Client: This site poses a mixed chemical problem. The target offers a greasy surface made by its helices, positively charged side chains close by, and a strand whose backbone can still form hydrogen bonds. A binder has to cover the grease without burying unpaired charge. The target is a nitroreductase family deazaflavin-dependent oxidoreductase from Mycobacteriaceae, and the binder is a 73-residue miniprotein.
Target sequence: MSESNTVPPWVNKMVRGVLRSPLHPVLSSNIALFTFTGRKSGKEYNVAATYVRDGDVLTVFTDRAWAKNLRDGRAVTALVRGKRLDGTAELTTGPQIAGPLAELLHKVPRDAKYHNVRRNADGSFNQSDIDRAAAGESMVTIRLS
Starting binder sequence: DMEEVFEKLFEEFMKIFREEFPEDYEKYEKKLRENKEKALKTLKSLSSRKEKEEFAAEQYVLYFQFMLYLANQ

Predicted structure:
Amino acid sequence: MSESNTVPPWVNKMVRGVLRSPLHPVLSSNIALFTFTGRKSGKEYNVAATYVRDGDVLTVFTDRAWAKNLRDGRAVTALVRGKRLDGTAELTTGPQIAGPLAELLHKVPRDAKYHNVRRNADGSFNQSDIDRAAAGESMVTIRLS
Amino acid sequence: DMEEVFEKLFEEFMKIFREEFPEDYEKYEKKLRENKEKALKTLKSLSSRKEKEEFAAEQYVLYFQFMLYLANQ
């Protein structure tokens, strides 16, 4: 059971390399590695994604198909700042994810380019771009155990 | 010196890449080194330390995602 979400050793080598470098604060603050099993294939996936954390909940946004494996309470492991955290995933789609996406961008502004969200002249994020990104993306919510 | 940090991390990535995916390493080494030189040019052109740090970190994330992509094939 617990072995299906084991992080490959080479992942740990790369993560520790950056954690020992001056780049540590930029990368380790809001990028995590997520490990989970494909629902139909049984294949183990390891994906890196920007997350935000609120208590025992991690939130991730993506337009990638692997997100479909992170739903219905399915198990997922997150490597966050070198610590392994286990949880269960739910998937949310629809316009209501625009608010949470905007919150992620306020916490992790450098991610705006990955979502194609521009800044307005006053420095705020363009709301129309946020709404478009939300329409094409999924929100993965991981409740940590 | 952010350029030196980036080059050190790149070589650590290449060592790990070679160990874990030797056939893909043979296939992609030249292209990855060419892309690293282009990234270094960009890094040197940036004016602030914060921009340099963000760009270098972003490149390392791309290397990491590339290896994850290969592992997920």
How does the starting design meet that problem, and how firm is the evidence?

Consultant: Both the structures and the outcomes here are computed, not measured, so whether any of these designs really binds is still an open question. In the model, two binder helices do most of the work. On helix 1, the binder's L9, F13 and I16 lie against the target's L23, M14 and W10. On helix 3, the binder's F64, M67 and L68 cover W10, M14 and the strand around A48, while E58 faces the target's K113 and Y114. Near the binder's C-terminus, N72 and Q73 bond to the strand. This starting design is the first current lead.

Client: Take E19R, on helix 1. With respect to the target, does this variant of the binder bind more tightly than the current lead?

Consultant: No, predicted binding is essentially unchanged. E19 forms a salt bridge with the target's K13, whereas R19 places a like charge close to that lysine. Elsewhere, the binder's F21 gains packing on the target's W10. An unfavorable charge pairing would normally cost something, so the inference is that this contact carries little weight, or that the gain at F21 offsets it. The starting design remains the current lead.

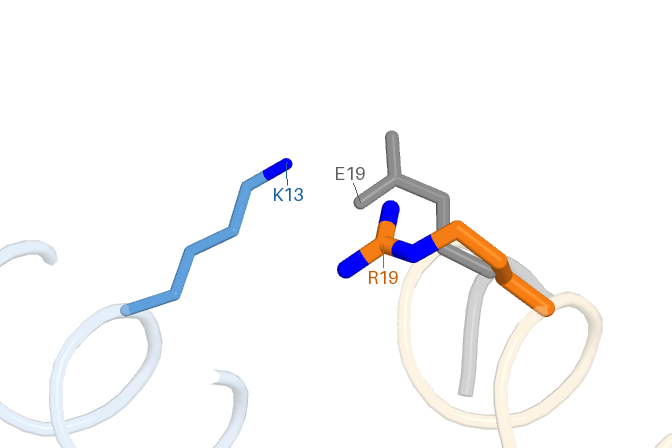
Close-up of E19R beside the target's K13, with the old side chain in gray, the new one in orange and the target in blue. Only one of the repeated predictions is pictured each time, with dashes for its possible hydrogen bonds; the text follows the consensus of the predictions, so the two can differ.

Client: Next is a pair on helix 3, E53V/F64L. What is the impact of these edits on the binding strength of this binder?

Consultant: Predicted binding strength increases, and by a large margin. E53 barely reaches the target's L23 and V26, while V53 packs against L23. F64 covers the target's W10, V11, M14 and A48, and the smaller L64 keeps only M14. Around them, F21 now packs on W10 and the side chain of Q65 bonds to the backbone of A48, while L9 lets go of S21 and L68 lets go of L33. One plausible inference is that an uncharged, greasy side chain suits the surface near L23 better than an acid does. The edits come together, though, so neither can be given the credit. This design becomes the current lead.

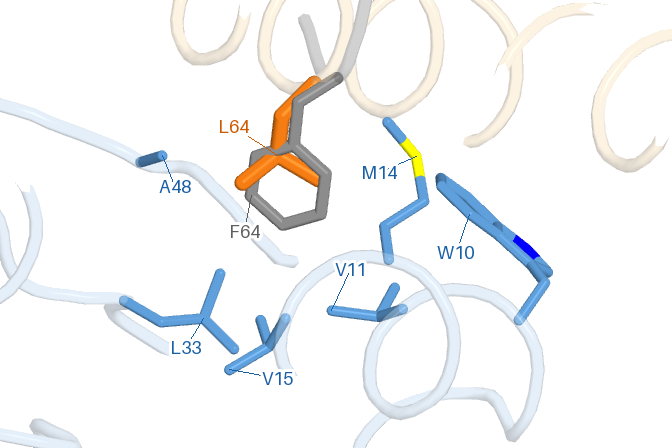
Close-up of F64L with the target's W10, V11, M14, V15, L33 and A48.

Client: Now E58G/A71I, both on helix 3. If we swap in this variant, does the binder hold onto the target any differently?

Consultant: Yes, it is predicted to lose hold, and badly. In the current lead, E58 forms salt bridges with the target's R110 and K113. G58 has no side chain, and only its backbone bonds to Y114. A71 barely meets W10 and K43, whereas I71 packs on P8 and W10. V53 and A57 also pick up contacts, on V26 and L27, but Y60 loses its bond to the backbone of M14 and M67 loses its packing there. Leaving two target cations without their acid partner is a likely cost, though the pair doesn't isolate it. The current lead stays as it is.

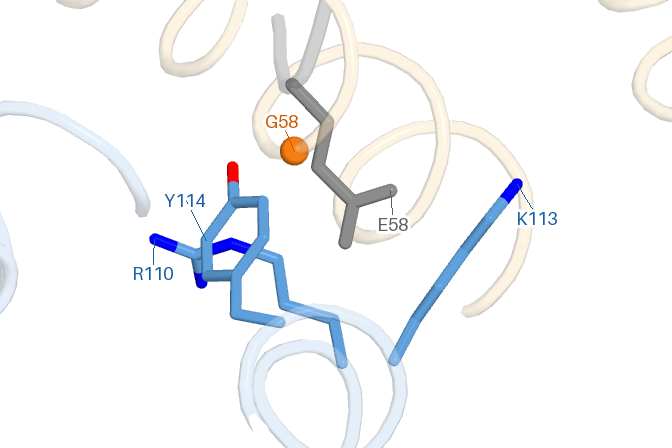
Close-up of E58G with the target's R110, K113 and Y114.

Client: Could I trouble you to assess whether E12F, on helix 1, turns this binder into a better or a worse binder?

Consultant: Neither; it is expected to stay comparable. E12 barely touches the target's G17, while F12 packs on both K13 and G17, and the binder's A57 gains contact with L27. The added contact doesn't translate into a predicted gain. Perhaps a large aromatic ring finds too little greasy surface here to pay its way. The current lead is unchanged.

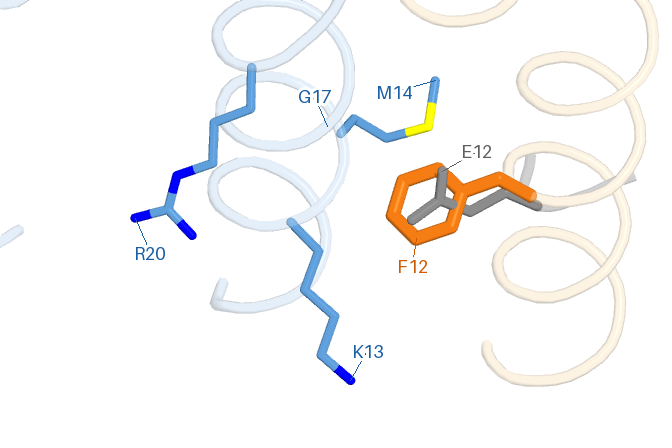
Close-up of E12F with the target's K13, M14, G17 and R20.

Client: Then Q65D, on helix 3. Does this variant bind the target more tightly than the current lead?

Consultant: No; binding is predicted to be weaker. The side chain of Q65 bonds to the backbone of the target's A48. D65 gives that up and forms a salt bridge with the target's R64 instead. Aspartate is shorter and charged, and the inference is that the new ion pair doesn't repay the lost hydrogen bond. Q65 is kept in the current lead.

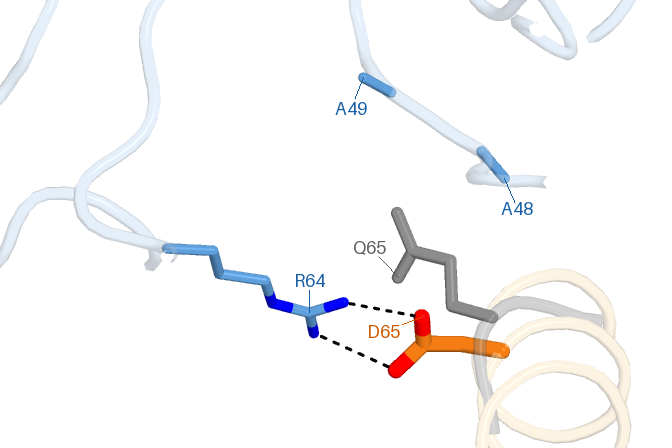
Close-up of Q65D with the target's A48, A49 and R64.

Client: What does L64I, on helix 3, do to the binding strength?

Consultant: Predicted binding strength decreases. Both L64 and I64 pack on the target's M14, so the direct contact looks alike. The visible difference is next door, where the binder's Y60 loses its side-chain bond to the backbone of M14. Isoleucine is as greasy as leucine but branches closer to the backbone, so shape, not greasiness, is the likelier issue. The current lead keeps L64.

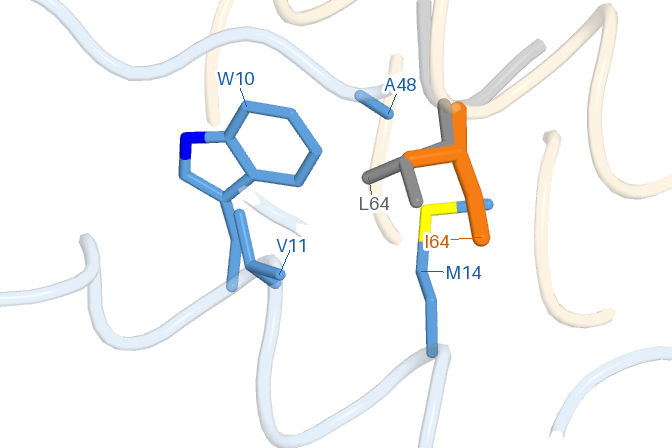
Close-up of L64I with the target's W10, V11, M14 and A48.

Client: Back on helix 1, with E12H swapped in, does the binder hold on any differently?

Consultant: Not really; the prediction is about the same as before. E12 barely touches the target's G17, while the side chain of H12 bonds to the backbone of K13. The binder's A57 also gains packing on L23 and L27. Those additions bring no predicted benefit, and the contacts don't say why. One reading is that this position sits too near the margin to matter much. The current lead carries on.

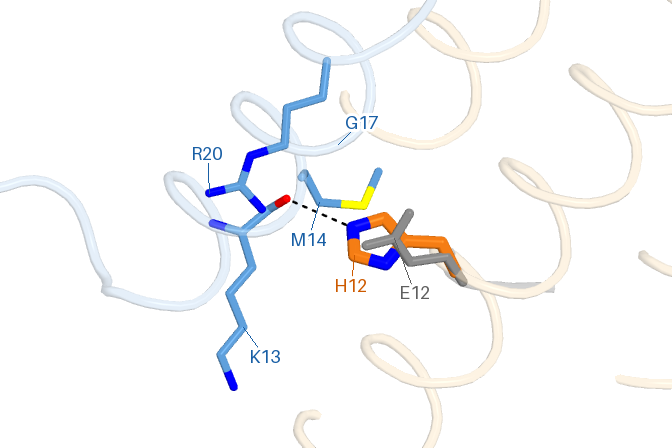
Close-up of E12H with the target's K13, M14, G17 and R20.

Client: Consider E26A/L68A, which edits helix 2 and helix 3 together. Is the result a better or a worse binder?

Consultant: A much worse binder, by prediction. Residue 26 has no steady target contact either before or after. L68, by contrast, packs on the target's W10, N46, V47 and A48, and A68 barely touches W10, N46 and V47. The binder's F21 also loses W10. Cutting leucine back to a methyl group removes greasy contact, which probably explains much of the drop, although L68A isn't tested alone. The current lead stays in place.

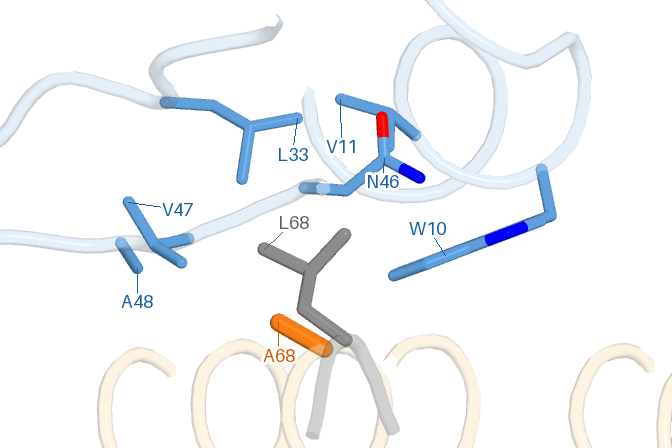
Close-up of L68A with the target's W10, V11, L33, N46, V47 and A48.

Client: With respect to the target, does E58K, on helix 3, bind more tightly than the current lead?

Consultant: No; binding is predicted to be far weaker. E58 pairs with the target's R110 and K113. K58 forms a salt bridge with D111 and packs on Y114, so it isn't short of contacts. It does, however, put a positive charge in a neighborhood that already holds two, and that repulsion is the likely problem. The acid at position 58 remains in the current lead.

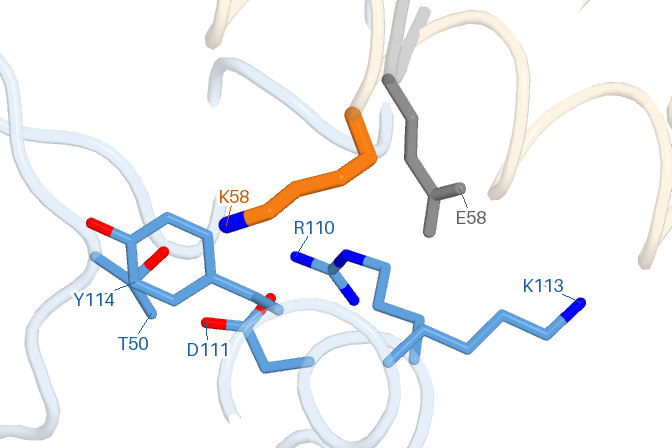
Close-up of E58K with the target's T50, R110, D111, K113 and Y114.

Client: What is the impact of F13L/Q65P, one edit on helix 1 and one on helix 3?

Consultant: Predicted binding strength falls sharply. In the current lead, F13 packs on the target's M14 and Q65 bonds to the backbone of A48. For the variant, the model settles on no reliable placement, so there are no new contacts to compare. Proline usually fits poorly inside a helix, which may be part of the trouble, but the effect of F13L can't be separated from it. Both original residues stay in the current lead.

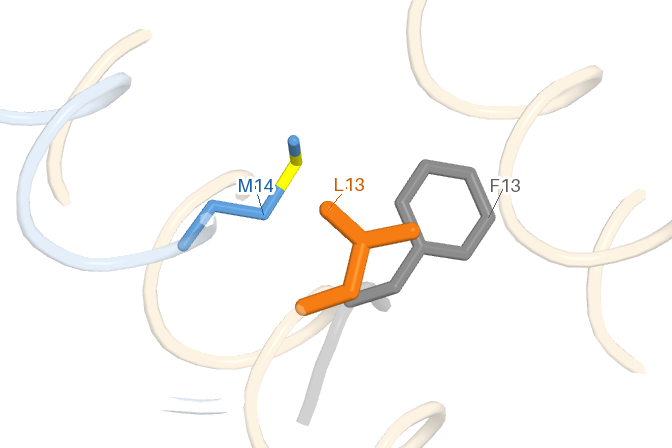
Close-up of F13L with the target's M14.

Client: If L68M, on helix 3, is swapped in, does the binder hold onto the target any differently?

Consultant: Yes, it is predicted to lose some hold. L68 packs on the target's W10, N46, V47 and A48. M68 keeps the strand residues and adds V11 and L33, but drops W10. The contacts alone don't clearly explain the decline. A possible reason is that methionine's longer, more flexible chain pays more to be held in place. The current lead keeps L68.

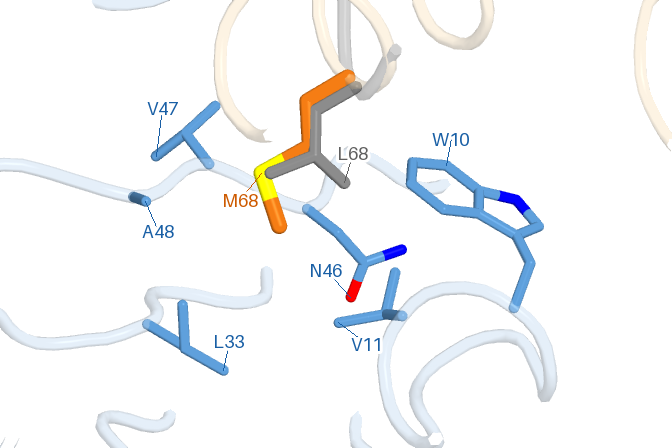
Close-up of L68M with the target's W10, V11, L33, N46, V47 and A48.

Client: And L64H, on helix 3: a better binder or a worse one?

Consultant: A much worse binder, as modelled. L64 packs on the target's M14, but the model can't place the H64 variant dependably, so its contacts remain unknown. Histidine is more polar than leucine, and the inference is that it suits this greasy surface poorly. The current lead doesn't change.

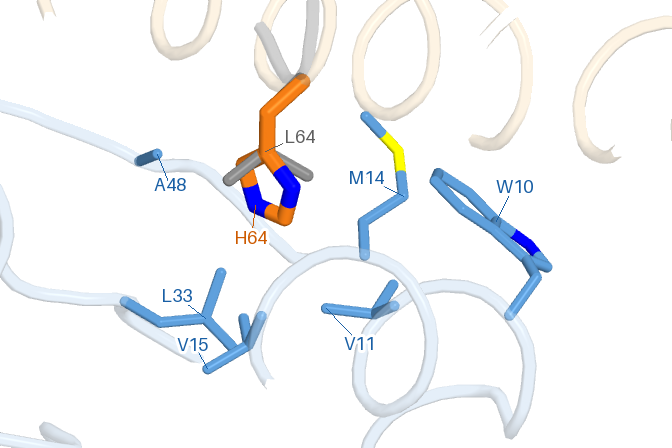
L64H, with the variant laid onto the earlier design's pose, near the target's W10, V11, M14, V15, L33 and A48.

Client: Does A57N, also on helix 3, bind the target more tightly than the current lead?

Consultant: No; predicted binding is far weaker. A57 packs on the target's V26. With N57, no dependable placement emerges, so the loss can't be traced contact by contact. Asparagine is larger and polar, and probably sits badly where a small, greasy alanine meets a valine. A57 stays in the current lead.

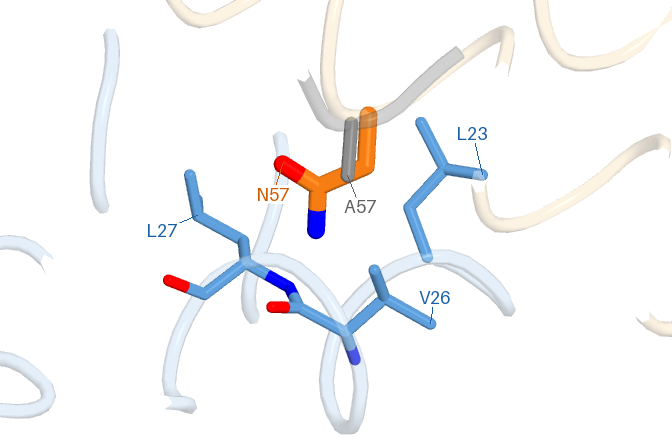
Close-up of A57N with the target's L23, V26 and L27.

Client: Next, E20Q/L64A, on helix 1 and helix 3. How does the pair affect binding strength?

Consultant: Predicted binding strength decreases. Position 20 packs on the target's W10 with either side chain, and position 64 still reaches M14 as alanine. The binder's A57 gains L27, but Y60 loses its bond to the backbone of M14. Alanine offers less greasy surface than leucine, which may account for part of the drop. The pair leaves the share of E20Q open. The current lead is retained.

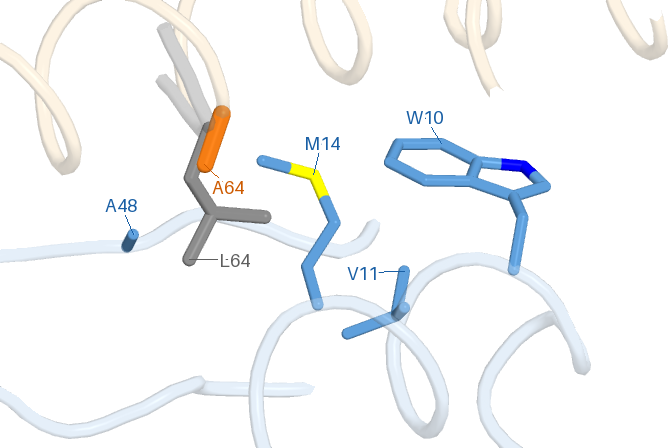
Close-up of L64A with the target's W10, V11, M14 and A48.

Client: Does the binder hold on any differently with I16L/L64K, again on helix 1 and helix 3?

Consultant: Yes, it is expected to lose hold by a wide margin. I16 packs on the target's W10, K13 and M14, and L64 packs on M14. The modelled placement of the variant can't be trusted, so what replaces those contacts is unclear. A charged lysine facing greasy residues is a likely burden, but I16L may contribute too. The current lead keeps both originals.

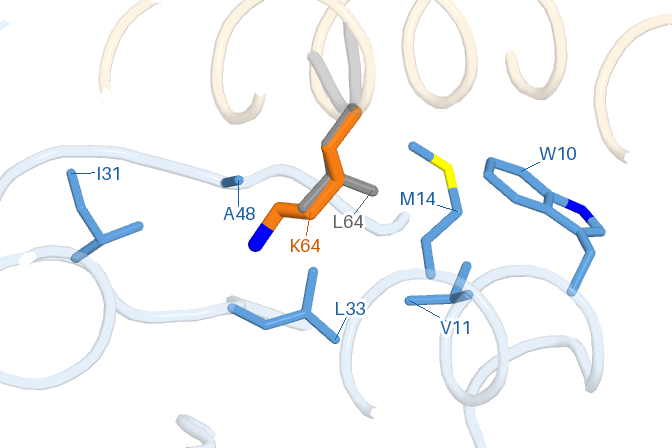
L64K, with the variant laid onto the earlier design's pose, near the target's W10, V11, M14, I31, L33 and A48.

Client: Take V61A/L68F, both on helix 3. Does this make a better or a worse binder?

Consultant: A much worse one, according to the predictions. V61 packs on the target's L27, and A61 has no steady contact. L68 covers W10, N46, V47 and A48, while F68 packs on W10 and V11 and leaves the strand residues. The binder also loses F21 on W10, E58 with K113, and the bond from Q65 to the backbone of A48. The bulkier ring may be displacing its surroundings, but V61A changes at the same time, so the blame stays shared. The current lead is untouched.

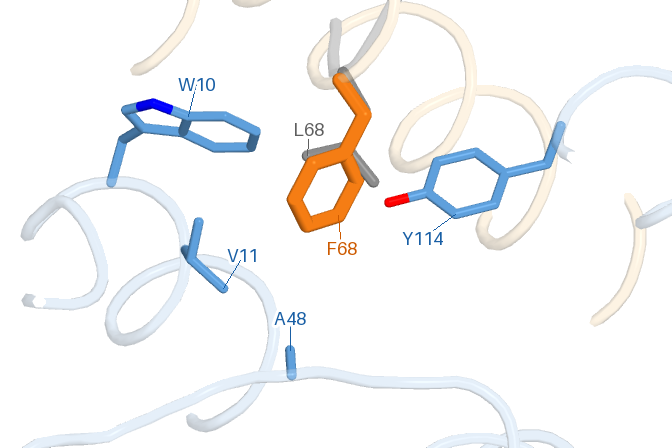
L68F, with the old binder laid onto the new pose, near the target's W10, V11, A48 and Y114.

Client: Now E58D, on helix 3. Is this variant a tighter binder than the current lead?

Consultant: Yes, it is predicted to bind more tightly, by a plain margin. E58 and D58 both form salt bridges with the target's R110 and K113. D58 also packs on K113, and its side chain gains a hydrogen bond to Y114. The likely reason is that the shorter acid keeps the needed charge while fitting this spot more closely. The design with D58 becomes the current lead.

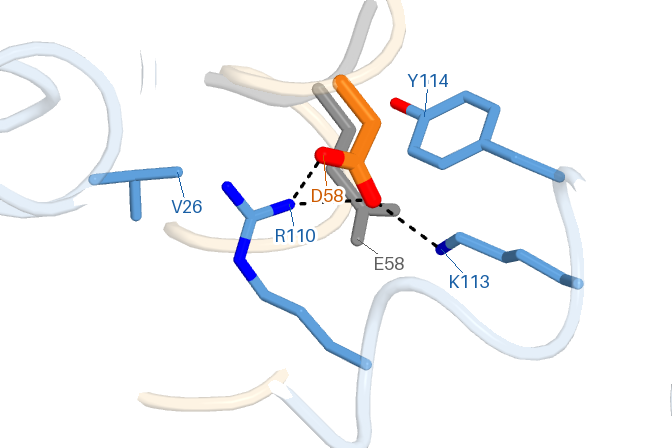
Close-up of E58D with the target's V26, R110, K113 and Y114.

Client: With that as the reference, what is the impact of E12F/V61L, on helix 1 and helix 3?

Consultant: Predicted binding strength is unaffected. F12 packs on the target's K13 and G17, where E12 barely touches G17. L61 keeps L27 and adds I31, and A57 gains L27. Against that, L9 loses G17, D58 loses its packing on K113, and L64 loses A48. The inference is that the gains and losses roughly cancel. The current lead keeps E12 and V61.

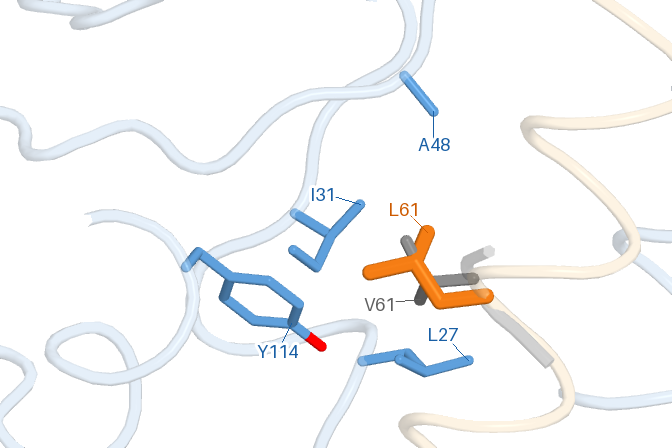
Close-up of V61L with the target's L27, I31, A48 and Y114.

Client: And if E20D/A56G, on helix 1 and helix 3, is swapped in, does the binder hold on any differently?

Consultant: Yes, it is predicted to lose hold. Position 20 packs on the target's W10 as either acid. A56 packs on L23, but G56 barely touches it, while L9 gains S21. Removing alanine's methyl group takes away a small greasy contact, a plausible cause, though E20D can't be ruled out. The current lead stands.

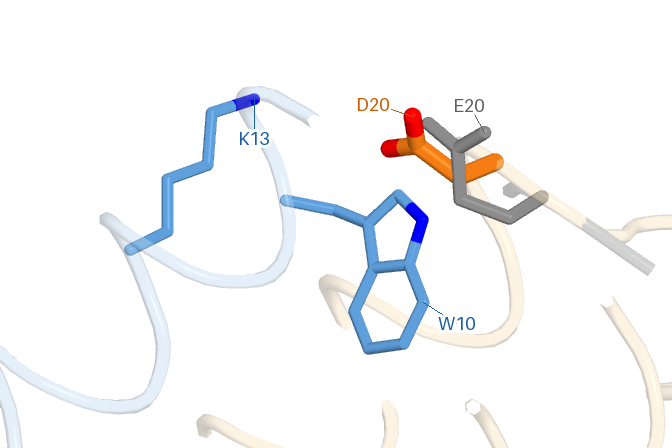
Close-up of E20D with the target's W10 and K13.

Client: Which design comes out best overall, then?

Consultant: The one carrying E53V, F64L and E58D, which is predicted to bind far better than the starting design.
Final binder sequence: DMEEVFEKLFEEFMKIFREEFPEDYEKYEKKLRENKEKALKTLKSLSSRKEKVEFAADQYVLYLQFMLYLANQ

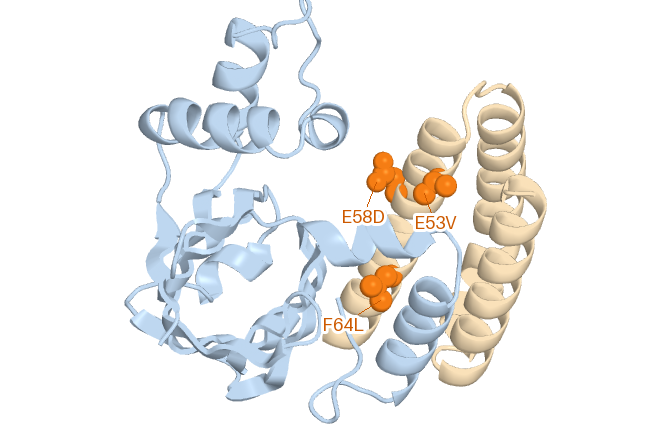
The whole final complex, with the target in pale blue, the binder in pale orange, and the side chains that differ from the start as orange spheres.

Client: What does this target want from a binder?

Consultant: The predictions favor a greasy helical face with one well-placed acid. At position 58, a negative charge answers the target's R110 and K113. Aspartate is favored over glutamate, lysine is strongly disfavored, and glycine does badly in a pair.

At position 64, leucine is the best choice seen beside the target's M14. Isoleucine is weaker and histidine far weaker, while alanine and lysine also lose, each alongside another edit. Phenylalanine is replaced only together with E53V, so that comparison stays open, as does valine's own share at position 53.

Position 68 also favors leucine, which spans the target's W10 and the strand from N46 to A48. Methionine is weaker by itself, and alanine and phenylalanine fall far behind in pairs. Position 65 favors glutamine, whose side chain reaches the backbone of A48. Aspartate is weaker, and proline fails in a pair.

Where helix 3 runs close to the target's L23 and V26, small greasy residues fit. Asparagine at 57 is strongly disfavored, and glycine at 56 loses in a pair. Positions 12 and 19 look forgiving, so edits there promise little.

Other modelled contacts, such as Y60 with M14 and N72 with the strand, are never edited directly. Keeping them is sensible, but their worth is untested even in the predictions. Above all, the predictions advise against putting polar or positively charged groups on the greasy face, or a positive charge beside R110 and K113.